# Editing a minibinder against the fluorescence recovery protein

The starting design is a 94-residue helical minibinder, and its target is the cyanobacterial fluorescence recovery protein. All structures and binding outcomes here are computed predictions rather than measurements.

Target sequence: MMQVSEITWTETEKEIAQQAFKKAYDREIMALIDYVQDQSDKIAKIEDVWYLHDFLSARRHQIDGKYDYRYSVLLFVFAQLLKEGWLYLEDIQGLEREKVSKISALSRM

Starting binder: GEDEDDIEELSEEEIKEILKLLKEAYEEFKEENPDEDEEYLKLLKKKIKDKKEVLKLMKKIRKVLKAAGAGFSLRELAHYALGFMLQEVREAAQ

The two are predicted to dock like this:
Amino acid sequence: MMQVSEITWTETEKEIAQQAFKKAYDREIMALIDYVQDQSDKIAKIEDVWYLHDFLSARRHQIDGKYDYRYSVLLFVFAQLLKEGWLYLEDIQGLEREKVSKISALSRM
Amino acid sequence: GEDEDDIEELSEEEIKEILKLLKEAYEEFKEENPDEDEEYLKLLKKKIKDKKEVLKLMKKIRKVLKAAGAGFSLRELAHYALGFMLQEVREAAQ
Repeated sequence: MMQVSEITWTETEKEIAQQAFKKAYDREIMALIDYVQDQSDKIAKIEDVWYLHDFLSARRHQIDGKYDYRYSVLLFVFAQLLKEGWLYLEDIQGLEREKVSKISALSRM
Repeated sequence: GEDEDDIEELSEEEIKEILKLLKEAYEEFKEENPDEDEEYLKLLKKKIKDKKEVLKLMKKIRKVLKAAGAGFSLRELAHYALGFMLQEVREAAQ
């Protein structure tokens, strides 16, 4: 049954996917860091601190869930990352052409 | 099975196969993610058994792929649908 969970990804594609996954993650994390720096400069009241805490808690949960996927749902993850702007098509151009086309189409859902 | 391109209709055989493949995809996901939140797994298991919701999503995915000139097997549709449902479960639990 292990082979069924990976039937759409060759070993070369797994490497490409891992690199694309890391690139998208790094972009999203850097954007989060930039956001924290910007919001920190605007803190004036204790309520601003609690807002930032709540925001970061929710954001961490979302990011941990999104980037913890394995190959069984990776096509969906890439479509979502592309839709959200963290993944670029150039990051996955090494994948099978039809797979790239599927990811691109699904990102527009 | 996969030789039909009709977005609007699913045969009884295709429906049975989709539900079977979705259950298989769920079990594969569980094996890949032993530390996954049990609440999410419970909700996901409930969603994949909701025949009406599953079929609605599958038709939508097929429509998108057909408009883009892409072919998908029922297995690929099942795996994509599982990912979609999992994200919905995680968002609803927030």

The binder sits on the target mainly through helices 3 and 4. From helix 3, K60, I61, V64 and L65 cover the target's K102, A105, L106 and M109. From helix 4, Y80, F84 and Q87 gather around the target's F76, while E76 forms a salt bridge with its K102. Farther along, binder E32 meets target R70, and binder Y40 meets target H61.

Each variant is made from, and compared with, the best design so far, called the parent. All edits are to the binder.

## E28R+Y80D

E28, in helix 1, has no lasting contact with the target. Y80, in helix 4, lies against the target's L75, F76, A79 and L106.

What E28R+Y80D is predicted to produce is much weaker binding, so the parent stays. The pose shifts, and R28 finds no partner. D80 keeps target F76 and forms a salt bridge with K102, but loses the other nonpolar neighbors. Putting a short, charged side chain in a greasy site is the likely cost, though the edits are not tested separately.

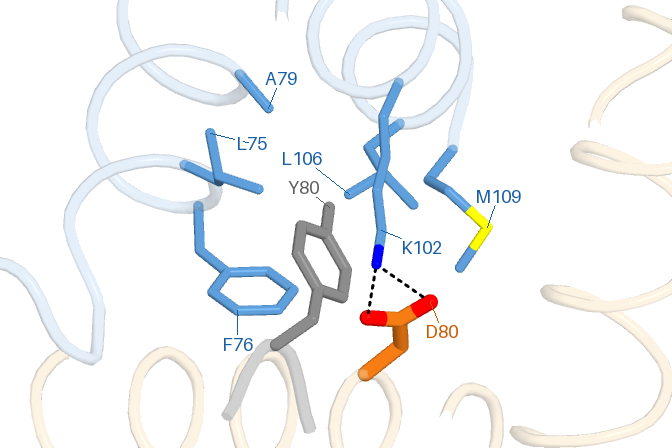
Y80D beside target L75, F76, A79, K102, L106 and M109, with the old side chain gray, the new one orange and target residues blue. In every panel, a dashed line is a polar contact in that particular model; the discussion ignores those that don't recur across predictions.

## E32K+L65K

E32, in helix 1, rests against target R70 and hydrogen-bonds to S72. L65, in helix 3, touches target K102 and L106.

For the binder carrying E32K+L65K, the computed association is strongly disfavored relative to the parent, and the pair is dropped. The variant has no reliable placement on the target. Each lysine would bring positive charge near a positive target residue, so either could be responsible.

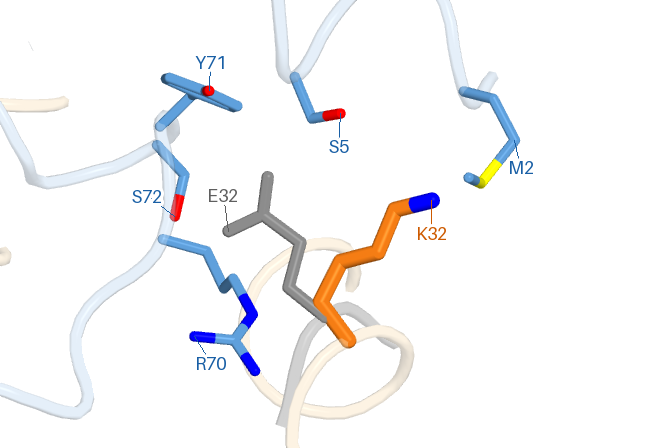
E32K, with the variant laid onto the parent's pose, near target S5, R70, Y71 and S72.

## G83I

G83, in helix 4, only grazes the target's V73 and F76.

The G83I variant is predicted to leave the binder less able to bind, and is set aside. Isoleucine does press against V73 and F76, but binder Y80 loses target L106 and binder Y40 loses H61. Glycine probably lets the helix lie close to the target, so the added bulk disturbs contacts elsewhere.

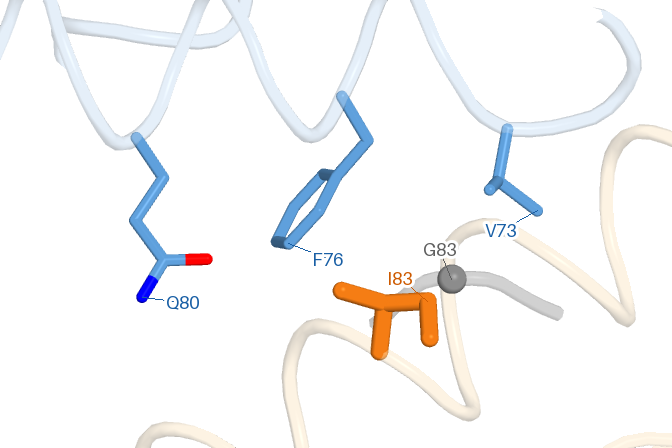
G83I with target V73, F76 and Q80.

## I61G

I61, in helix 3, leans on the target's M109.

I61G produces far weaker predicted binding and is discarded. Where this variant would sit is uncertain. Glycine removes a hydrophobic side chain and tends to destabilize helices, so both the contact and the binder's own fold may suffer.

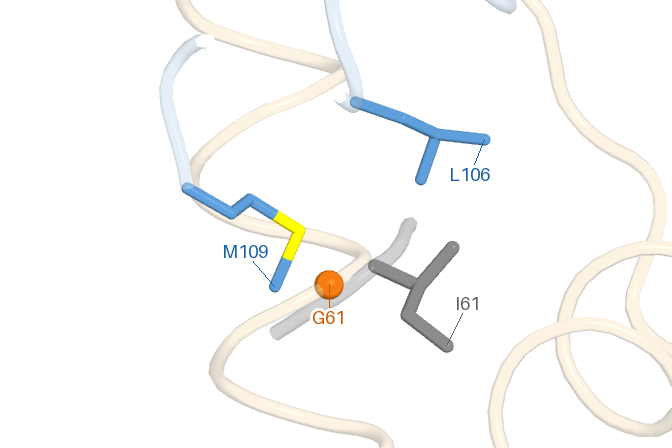
I61G with target L106 and M109.

## F72D

F72, in the loop before helix 4, just brushes target K102.

With F72D, the modelled association is favored, and this variant becomes the parent. D72 holds no lasting target contact, and binder Y80 loses its contact with F76, so the contacts do not explain the gain. Aspartate may suit the loop better, or benefit from the positive charge of K102 at a distance.

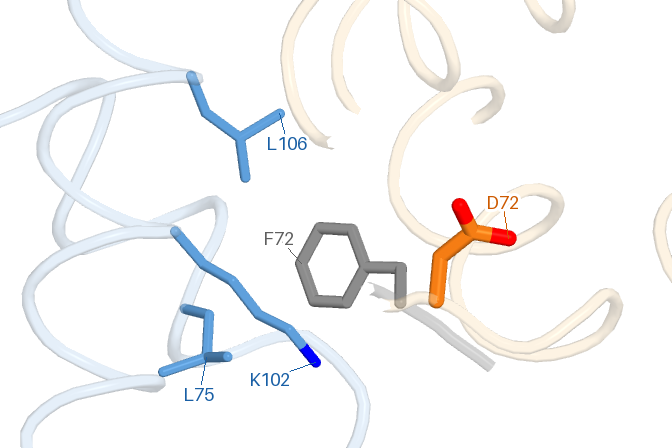
F72D with target L75, K102 and L106.

## N33H+H79N

N33, in the loop after helix 1, skims target D68 and R70. H79, in helix 4, lies against target S72 and V73.

The N33H+H79N variant is expected to be better able to bind, and both edits are carried forward. H33 rests on target D68 and hydrogen-bonds to it. N79 keeps V73 and hydrogen-bonds to the backbone of S72, as H79 does in the starting design. Both side chains plausibly suit this mostly polar target loop, but neither can be credited alone.

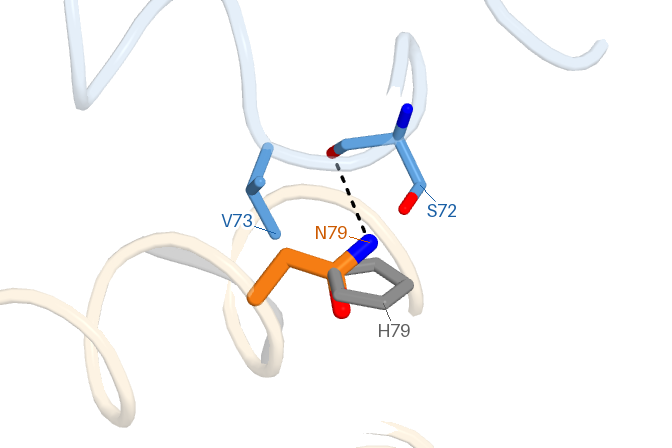
H79N with target S72 and V73.

## Y80N+F84W

In the current parent, Y80 contacts target L75 and L106. F84, one turn along helix 4, contacts F76, L106 and M109.

What Y80N+F84W yields is much weaker predicted binding, so the parent stands. N80 hardly reaches F76 and L106, while W84 retains only M109. The hydrophobic patch is less well covered, probably because asparagine is too small and polar, tryptophan fits awkwardly, or both.

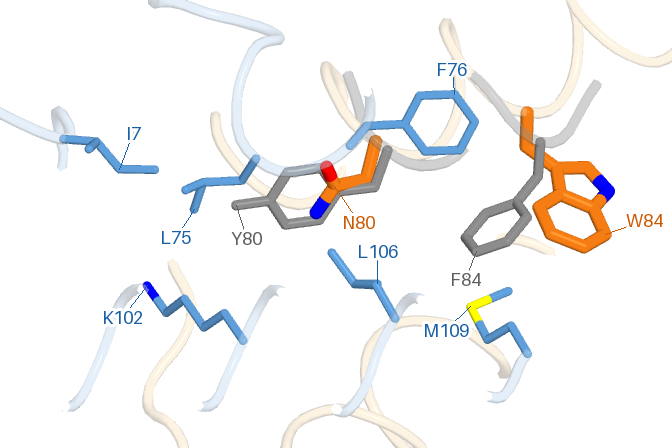
Y80N+F84W with target I7, L75, F76, K102, L106 and M109.

## F29Y

F29, in helix 1, makes only glancing contact with target D68 and R70.

For the binder carrying F29Y, the predicted association is favored, making it the new parent. Y29 remains peripheral, skimming G65 as well as D68 and R70. Elsewhere, binder D37 gains contact with target H61, and binder R90 with Q62. The hydroxyl may suit this polar edge and subtly reseat the binder, but no new hydrogen bond accounts for the gain.

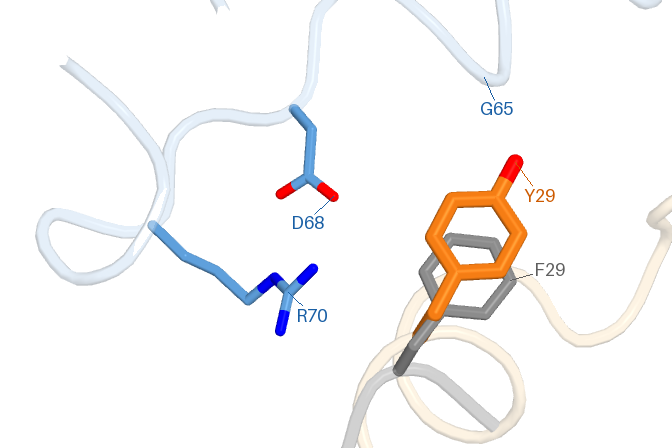
F29Y with target G65, D68 and R70.

## R90Y

R90, late in helix 4, lies along target Q62 and G65 and hydrogen-bonds to the G65 backbone.

R90Y is predicted to leave the binder less able to bind, and arginine stays. Tyrosine keeps Q62 and G65, adds H61, and bonds to the H61 backbone instead. Additional contact is therefore no guarantee of improvement. Arginine's flexible reach to the G65 backbone, or its charge, may matter more.

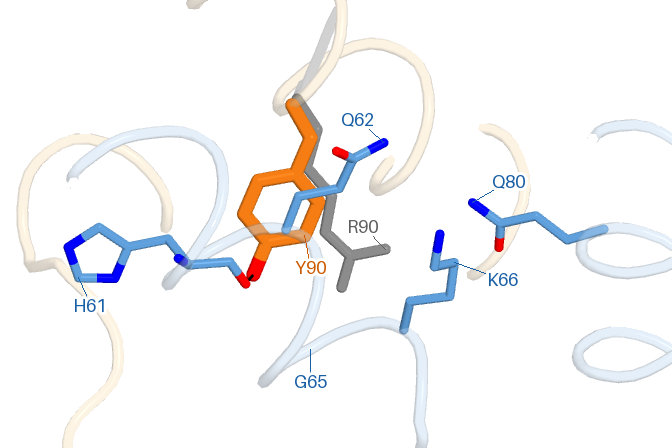
R90Y with target H61, Q62, G65, K66 and Q80.

## E76L

E76, early in helix 4, touches target I7 and forms the salt bridge with K102.

The predicted result of E76L is weaker binding, and the edit is not kept. Leucine contacts I7 and S72 but cannot pair with a charge. The neighboring binder loop also changes partners: A70 and G71 let go of target E98, while A68 meets S101 and K102. The lost salt bridge is the likeliest cause.

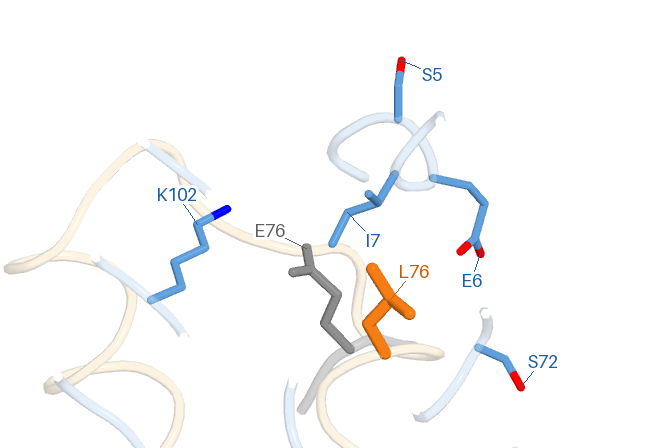
E76L with target S5, E6, I7, S72 and K102.

## S73N

S73, in the loop leading into helix 4, sits against target S5.

With S73N, the computed association is about on par with that of the parent, which is retained. Asparagine touches S5 more lightly, and binder R75 loses its salt bridge with target E6. These contacts near the target's N-terminus appear to contribute little.

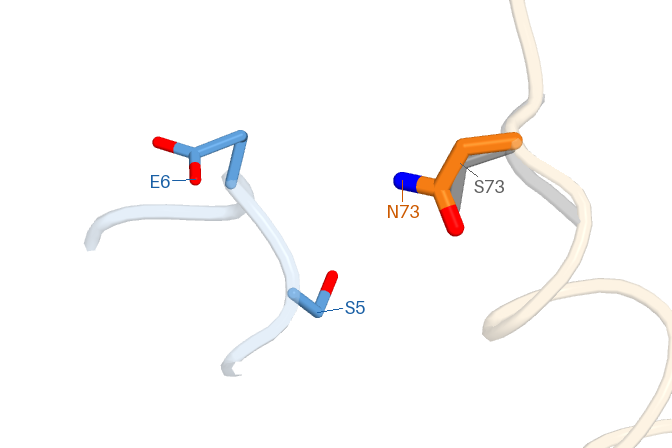
S73N with target S5 and E6.

## G83A

G83 of helix 4 now makes just a faint contact with target F76.

The G83A variant is predicted to be less able to bind, so glycine stays. The methyl group meets F76, but binder Y80 loses target L75, F84 loses L106, and N79 loses its bond to the S72 backbone. Alanine usually suits a helix better than glycine, yet here even a methyl seems to unseat its neighbors.

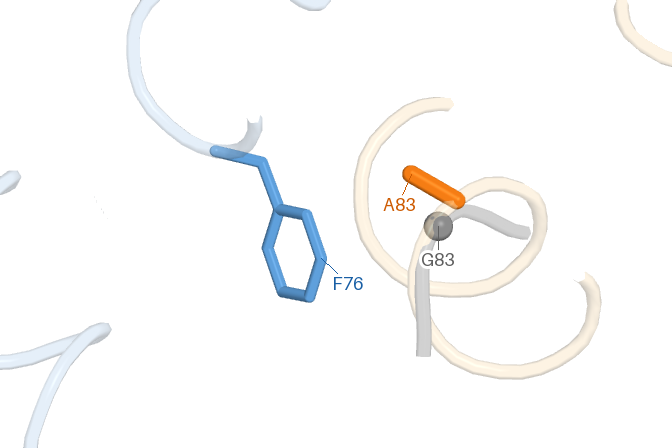
G83A with target F76.

## L65Y+G83F

L65, in helix 3, rests on target K102 and L106, while G83, in helix 4, grazes F76.

L65Y+G83F produces much weaker modelled binding and is dropped. Y65 keeps the same partners, and F83 reaches target F76, V77 and Q80. However, binder Y80 loses L75 and picks up M109, and contacts with target H61 and E6 are lost. Crowding at position 83 would fit the isoleucine and alanine results, though Y65 may add its own cost.

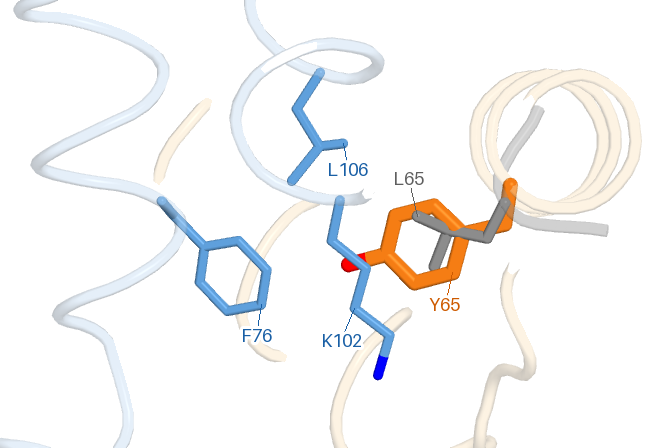
L65Y with target F76, K102 and L106.

## E28D

In this parent, E28 of helix 1 forms a salt bridge with target R70.

For the binder carrying E28D, the predicted association roughly matches the parent's, and E28 is kept. The shorter aspartate scarcely reaches R70, and binder Y40 loses target H61. The salt bridge seems dispensable, at least while the negative charge remains.

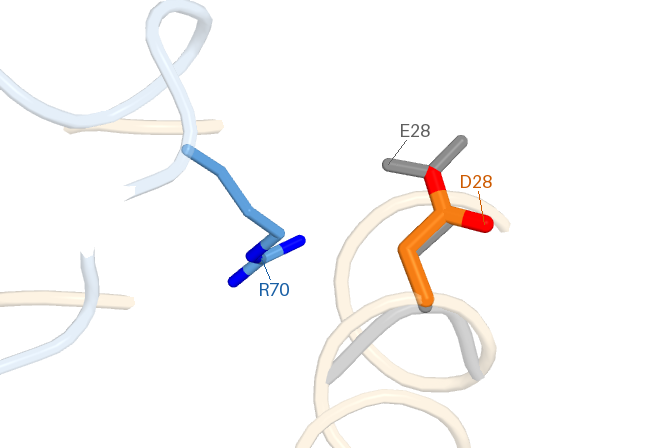
E28D with target R70.

## D5E+D6I

D5 and D6, in the binder's N-terminal loop, have no persistent contact with the target.

The D5E+D6I variant is expected to bind about as well as the parent, which stays. Neither new residue engages the target, consistent with a tail that lies outside the interface. Binder R75 again loses target E6 with little apparent consequence.

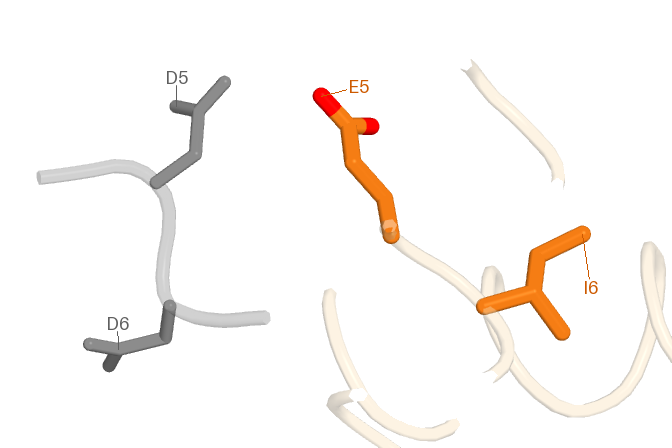
D5E+D6I, with the old binder laid onto the new pose and no target residue close enough to draw.

## D6I+G83A

This variant combines an edit at D6, off the interface, with one at G83, which skims target F76.

What D6I+G83A produces is far weaker predicted binding, and neither edit is kept. As with G83A alone, alanine meets F76 while binder Y80 loses L75 and F84 loses L106, again suggesting crowding. I6 stays clear of the target, so the contacts do not readily explain why the drop is larger this time.

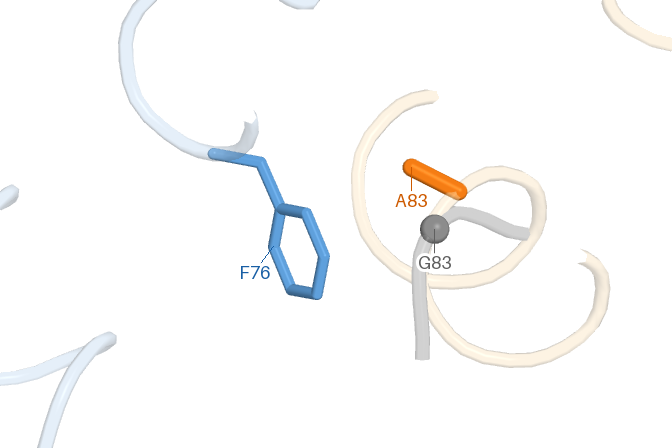
G83A with target F76, in the variant that also carries D6I.

## What this target wants from a binder

The best design carries F29Y+N33H+F72D+H79N. It is predicted to bind far better than the starting design, with a confidently modelled interface.

Final binder: GEDEDDIEELSEEEIKEILKLLKEAYEEYKEEHPDEDEEYLKLLKKKIKDKKEVLKLMKKIRKVLKAAGAGDSLRELANYALGFMLQEVREAAQ

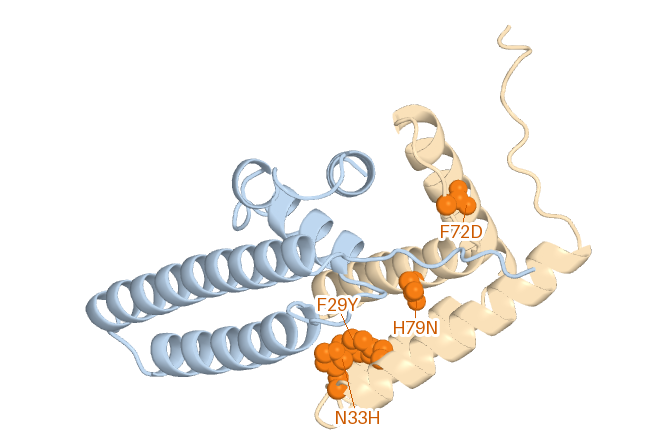
The final complex, with the target pale blue, the binder pale orange and side chains that differ from the start as orange spheres.

The predictions favor hydrophobic cover for the target's L75, F76, L106 and M109, supplied by binder I61, V64, L65, Y80 and F84. I61 has direct support from a single edit, whereas L65, Y80 and F84 are changed only in pairs and V64 is untested. Within helix 4, position 83 favors glycine, apparently to leave room for target F76.

Around that center, the predictions favor an acid at binder position 76 to pair with target K102, and arginine at 90 to reach the G65 backbone. The gains come from polar residues at the rim: Y29, D72, and H33 together with N79. Binder positions 28 and 73 tolerate conservative changes.

The predictions argue against any added bulk at 83, glycine at 61 and, less certainly, small polar residues at 80 or lysines facing target R70 and K102. A new contact is a poor trade when it displaces the ones that seat the binder.